Engineer: The target is an N-acetyltransferase from Enterobacterales, or possibly one domain of it.

Target sequence: MGLNIRPVRSDDLDQLVALCAEHAEYEKMSYSDNGQQQRLQIALFSQPARLFIWVVADDNDDLHGYLSVTIDYSTWSAAQFVYMDCLYLTADLRGQGIGRQLMNTLIDFAEQQQCAEIQWQTPPDNQLGIGFYHHIGAASLTKIRFTLRQGSRLWHV

Starting minibinder sequence: SEDEELKEAFKKALEELPEADKKVLNEIKQKILNGDEEALEQIVNFIADVFFLIPFYDYIKAKREGNTLYIYLAGVEMVFELKKQ

The predicted pose of the binder on its target:
């Protein structure tokens, strides 16, 4: 099977949403299919883009994985950084080096955007990932993520 | 120790893999046992992909001695016995 890593295109979005749902299920999380495709279209293809996605596509343009990133800003560093939001491969593609190629794509993107830093998060119960990242020299900072949703007690609608 | 914590985390992560991933892992283990030359690289790539350890492939190594598979995560040795079928 010929596999190609490329930027996502507008005609990929129905498959991309299906991959996002599969990824969420793999992580034991929920994924809504309530306008996601249309909002992703806007985020990806507006100027400036809010979201950057590469897909793993076969010779028939069927998708088998994706990498999504944003560019965020640190006030204290006065600098941009790349935030890795999602990286997912379907089970049948694991063990073929595609994850390495996606990470090379991410690093190349960070260099192209003149970002000197790539950040990601992992759940606190991912002891394997945390231990591994520390062993290879990544620095970590523990924080609790809070979410205030529109419609909550403090945020009247 | 940090090494023992990493070993325990790896063991737990393997036990909690989805069934589809366990099937792939077992297939690669059988290829290794059968002497497939590329299967050691395949198991390294599988571990990195499944556990989100990318681009850190240079820090993941594998070797086989007889029926024993050794996997190194950031220099920490994990030992597995391979069994046919």
């Amino acid at each position: 099977m010929g596999l190609n890593i490329r930027p996502v295109r507008s005609d990929d979005l129905d498959q991309l949403v299906a991959l996002c749902a599969e990824h969420a299920e793999y992580e034991k999380m929920s994924y809504s299919d309530n306008g996601q495709q249309q909002r992703l279209q806007i985020a990806l293809f507006s100027q400036p883009a809010r979201l950057f996605i590469w897909v793993v596509a076969d010779d028939n343009d069927d998708l088998h994985g994706y990498l999504s990133v944003t560019i965020d800003y640190s006030t204290w560093s006065a600098a941009q950084f790349v935030y890795m939001d999602c990286l997912y491969l379907t089970a049948d593609l694991r063990g073929q080096g595609i994850g390495r190629q996606l990470m090379n794509t991410l690093i190349d993107f960070a260099e192209q955007q003149q970002c000197a830093e790539i950040q990601w998060q992992t759940p606190p119960d991912n002891q394997l990932g945390i231990g591994f990242y520390h062993h290879i020299g990544a620095a970590s900072l523990t924080k609790i993520r809070f979410t205030l949703r529109q419609g909550s007690r403090l945020w009247h609608v | 120790s940090e090494d023992e914590e990493l070993k325990e985390a790896f063991k737990k992560a393997l036990e909690e893999l989805p069934e589809a991933d366990k099937k792939v892992l077992n297939e690669i283990k059988q290829k290794i046992l059968n002497g497939d030359e590329e299967a050691l690289e395949q198991i390294v790539n599988f571990i990195a992909d499944v556990f989100f350890l990318i681009p850190f492939y240079d820090y993941i190594k594998a070797k086989r001695e007889g029926n024993t598979l050794y996997i190194y995560l950031a220099g920490v040795e994990m030992v597995f016995e391979l069994k046919k079928q």

Analyst: Every structure and binding outcome here is a computed prediction, with nothing measured in an assay.

Engineer: If I54->H + A74->M were made in the binder, would binding suffer?

Analyst: No, it is predicted to hold steady. In the binder's loop after helix 3, H54 touches the target's L87, G99 and M103, as isoleucine does. M74, in another loop, keeps alanine's contact with the target's H135 and adds F132. The pair brings no net gain, so the starting design remains the baseline.

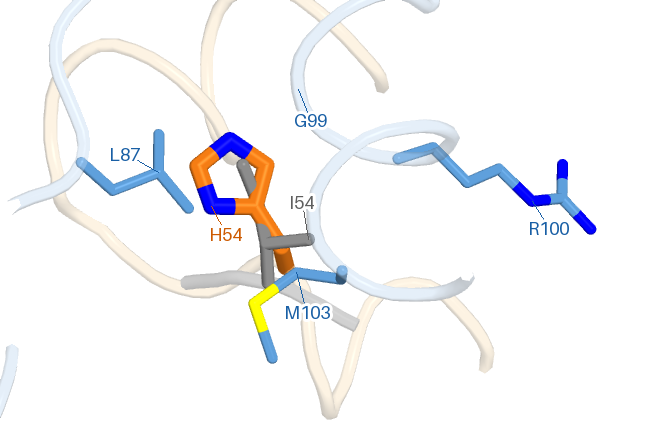
I54->H is shown near the target's L87, G99, R100 and M103, with the old side chain gray, the new one orange and target residues blue. These views use one predicted model apiece and draw its polar contacts as dashes; the description keeps to bonds found in a majority of the models.

Engineer: Does P18->V reduce the binder's affinity?

Analyst: Yes, predicted affinity decreases. P18, in the loop between the binder's first two helices, rests against the target's Y26. With valine there is no reliable pose to read contacts from. Proline's ring restricts the backbone and may hold this loop in shape. We keep it.

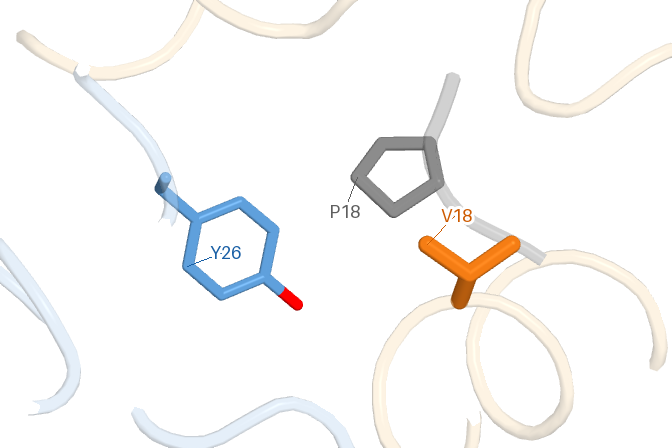
P18->V is shown with the target's Y26.

Engineer: Would the P55->M variant hurt the binder's grip?

Analyst: No, it should improve it. This proline, in the loop after helix 3, touches only the target's M103. Methionine keeps that contact and extends to M84, I118 and W120, so its long, flexible side chain probably fills a hydrophobic pocket that proline cannot reach into. The binder's F52 also gains contact with the target's W120, and its A74 with F132. This becomes the baseline.

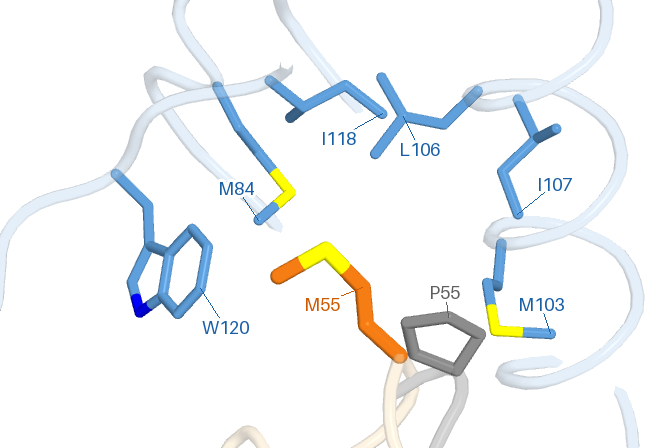
P55->M is shown among the target's M84, M103, L106, I107, I118 and W120.

Engineer: What would you expect P18->L to do to the strength of binding?

Analyst: Probably weaken it greatly. Leucine finds no lasting contact to replace proline's with the target's Y26, and the binder shifts. Its F10 gains the target's G131 and F132, and its D49 forms a salt bridge with R94. However, binder helix 1 loses the contacts of D3, L6 and A9 with the target's H135, F132 and Q127, respectively. As with valine, hydrophobicity seems no substitute for proline's shape, so P18 stays.

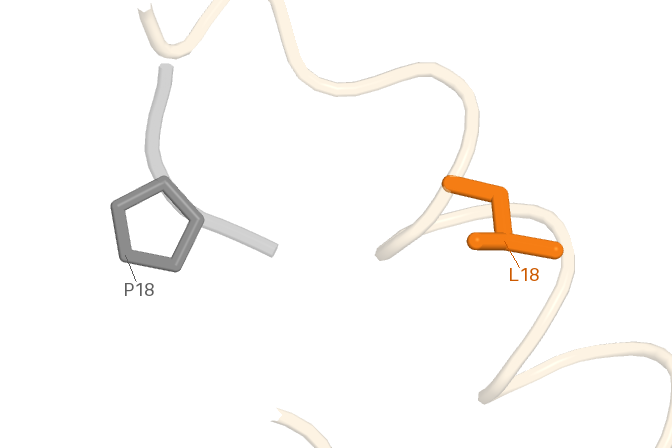
P18->L is shown with the old binder laid onto the new pose, and no target residue close enough to be drawn.

Engineer: If Y57->D went into the binder, would the complex be more or less stable?

Analyst: Much less stable, by prediction. The binder's loop residue Y57 lies against the target's G99 and R100 and hydrogen-bonds to the R100 backbone. The aspartate variant yields no trustworthy pose. A negative charge near arginine might look attractive, but aspartate likely cannot replace tyrosine's reach and broad ring. Y57 is retained.

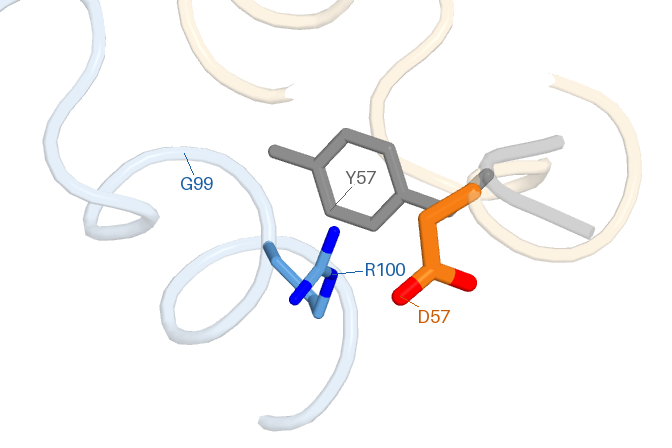
Y57->D is shown beside the target's G99 and R100.

Engineer: Does the M55->I variant enhance binding?

Analyst: No, it reduces predicted binding. Isoleucine still touches the target's M103 and W120 but loses M84 and I118. It is shorter than methionine and branches next to the backbone, which probably limits how well it fills the pocket. The baseline keeps M55.

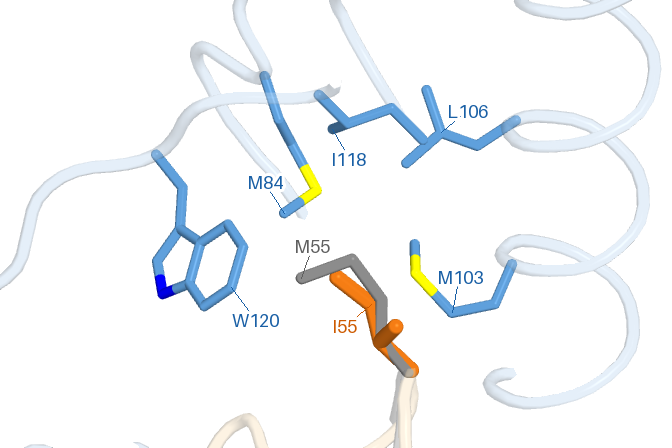
M55->I is shown with the target's M84, M103, L106, I118 and W120.

Engineer: If L53->M were made, would binding suffer?

Analyst: No, it is actually predicted to improve. In the same binder loop, leucine contacts the target's F132 and Y133, whereas methionine contacts L128 and F132. Trading one neighbor for another does not by itself explain the gain, though an unbranched side chain may settle more easily along this hydrophobic helix face. M53 joins M55 in the baseline.

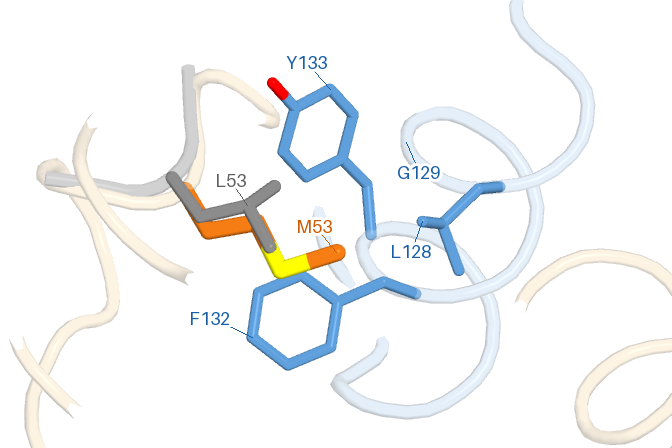
L53->M is shown against the target's L128, G129, F132 and Y133.

Engineer: With M53 in place, does M55->I reduce affinity?

Analyst: Yes, modelled affinity decreases here too. In this baseline, the binder's M55 touches the target's M84, M103 and W120, and isoleucine gives up M103. The lost contact differs from before, but both results suggest that isoleucine cannot span the pocket as methionine does. M55 stays.

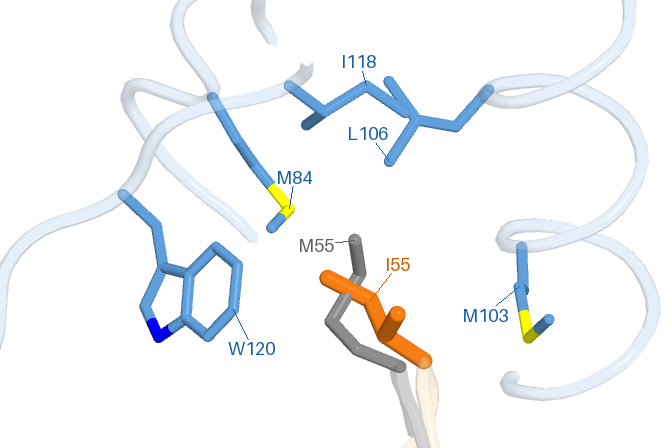
M55->I is shown in the M53 background, near the target's M84, M103, L106, I118 and W120.

Engineer: Would the M53->R + I54->L variant hurt the binder's grip?

Analyst: Yes, it is expected to weaken it sharply. R53 leaves the target's L128 and F132 and touches L87 instead, while L54 keeps L87 and G99 but loses M103. The binder's D21, N45 and D49 also lose packing against the target's R94, G97 and L89, respectively. In return, its N45 hydrogen-bonds to R100 and its F52 reaches L128 and G129. Placing a charge among hydrophobic residues is a plausible cause, but the two mutations cannot be separated here. Neither is kept.

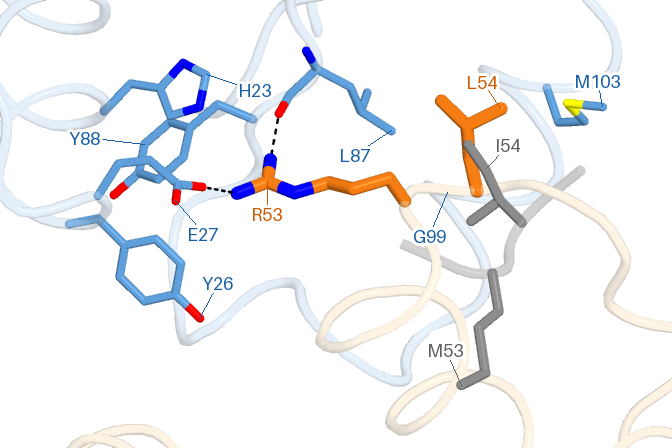
M53->R + I54->L is shown with the target's H23, Y26, E27, L87, Y88, G99 and M103.

Engineer: What effect would you expect from I60->L?

Analyst: Probably none on binding. Either residue, on the binder's first strand, sits against the target's F132, which suggests that both shapes serve this hydrophobic contact. A salt bridge appears between the binder's E41 and the target's R100, without an overall benefit. The baseline is unchanged.

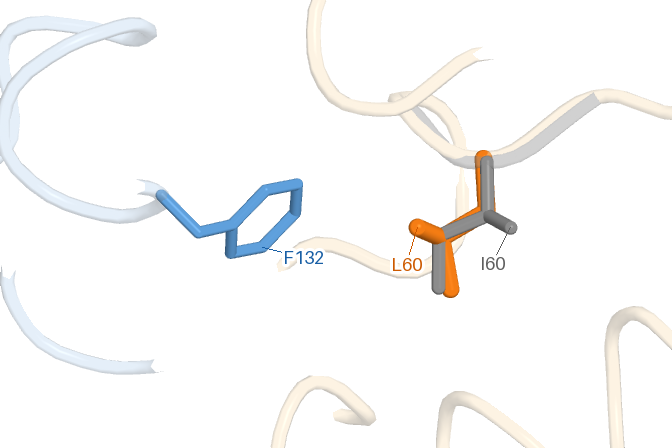
I60->L is shown next to the target's F132.

Engineer: With F10->L in the binder, would the complex be more or less stable?

Analyst: About equally stable in the prediction. Leucine on binder helix 1 preserves phenylalanine's contact with the target's L128, so an aromatic ring seems unnecessary. The binder's A13 loses touch with L128, while its E41 pairs with the target's R100. F10 remains.

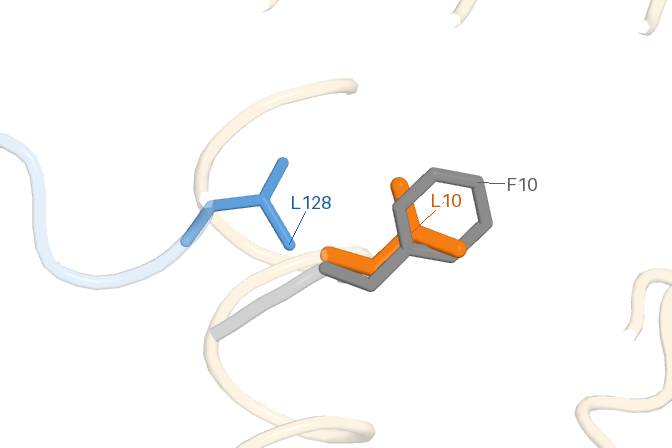
F10->L is shown with the target's L128.

Engineer: Does the A13->F variant enhance binding?

Analyst: No, predicted binding falls steeply. Alanine on binder helix 1 already touches the target's L128, and phenylalanine finds no additional partner. The binder's V50 also loses contact with the target's R94. The contacts hardly explain so large a drop, but the ring may crowd a spot sized for a methyl group. We keep A13.

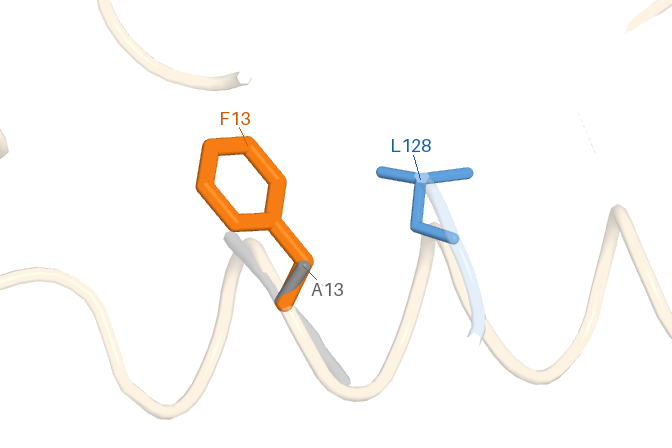
A13->F is shown facing the target's L128.

Engineer: If V24->I + V76->F were made, would binding suffer?

Analyst: Yes, it is predicted to. V24 on binder helix 2 only grazes the target's A91 and R94, and V76 on strand 3 grazes H135. The larger I24 and F76 make firmer contact with A91 and H135, respectively. However, the binder's D3 loses its hydrogen bond to H135, and its L6 loses the target's F132 and H135. The new ring may displace helix 1, though neither mutation is assessed alone. Both valines stay.

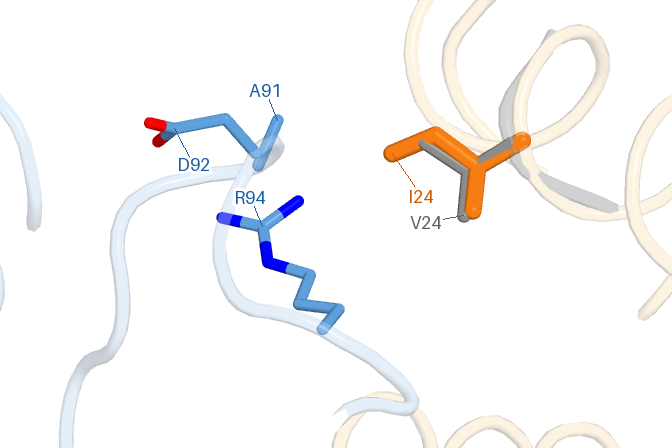
V24->I is shown near the target's A91, D92 and R94.

Engineer: Does N45->S + I54->V reduce affinity?

Analyst: No, predicted affinity increases. S45 on binder helix 3 keeps the target's G95 but lets go of G97, and V54 keeps G99 and M103 but lets go of L87. The binder's M55 loses the target's M84, while its D49 gains a hydrogen bond to the G99 backbone. Smaller side chains may let the binder sit closer to this glycine-rich stretch, although neither mutation can be credited individually. Both enter the baseline.

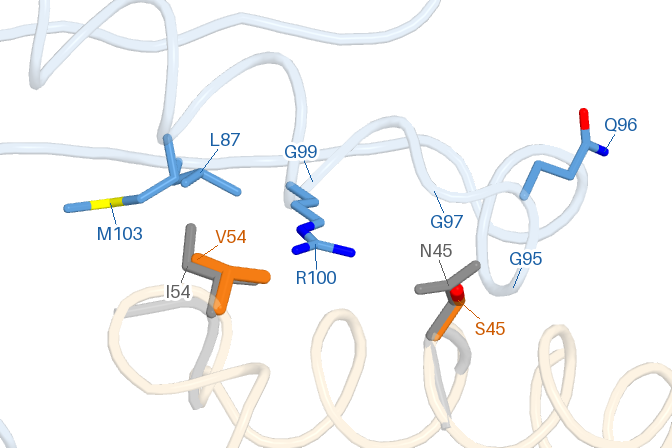
N45->S + I54->V is shown with the target's L87, G95, Q96, G97, G99, R100 and M103.

Engineer: Would the E2->D variant hurt the binder's grip?

Analyst: No, binding should hold steady. At the start of binder helix 1, either acidic residue only brushes the target's H135, so shortening it probably matters little. E2 stays.

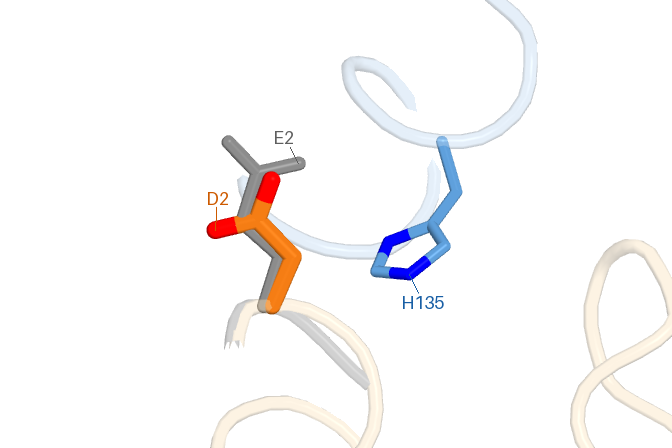
E2->D is shown near the target's H135.

Engineer: Which design is best overall?

Analyst: The one carrying N45->S + L53->M + I54->V + P55->M. It is predicted to bind far better than the start, with a confidently modelled interface.

Final sequence: SEDEELKEAFKKALEELPEADKKVLNEIKQKILNGDEEALEQIVSFIADVFFMVMFYDYIKAKREGNTLYIYLAGVEMVFELKKQ

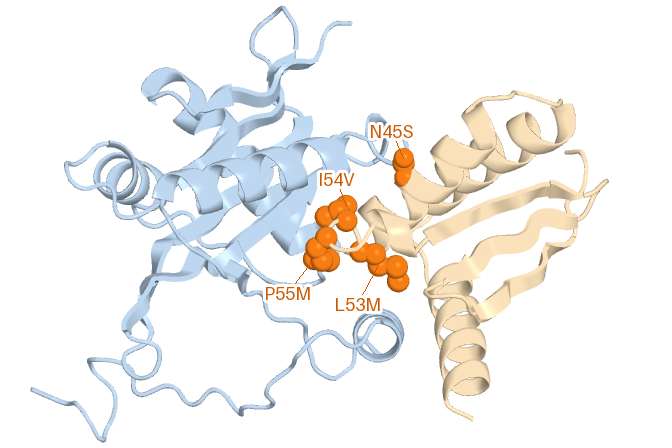
The final complex is shown with the target pale blue, the binder pale orange and the side chains that differ from the start as orange spheres.

Engineer: What does this target want from a binder?

Analyst: The predictions favor a hydrophobic binder loop, with F52 and F56 against the target's W120 and its neighbors. Flexible methionines suit binder positions 53 and 55, the first against the target's L128 and F132, the second against M103, W120 and Y133. The binder's Y57 lays its ring on the target's R100, and the smaller S45 and V54 are favored as a pair beside the glycine-rich stretch.

Around that loop, acidic binder residues supply polar anchors: D21 to the target's Y26 and R94, D49 to the G95 and G99 backbone, D58 to R100 and D3 to H135. The predictions also favor proline at binder position 18 and a small residue at 13, while 10 and 60 tolerate leucine.

They argue against valine or leucine at 18, phenylalanine at 13, isoleucine at 55 and aspartate at 57, as well as the R53 with L54 and I24 with F76 combinations. Fit appears to matter more than added bulk.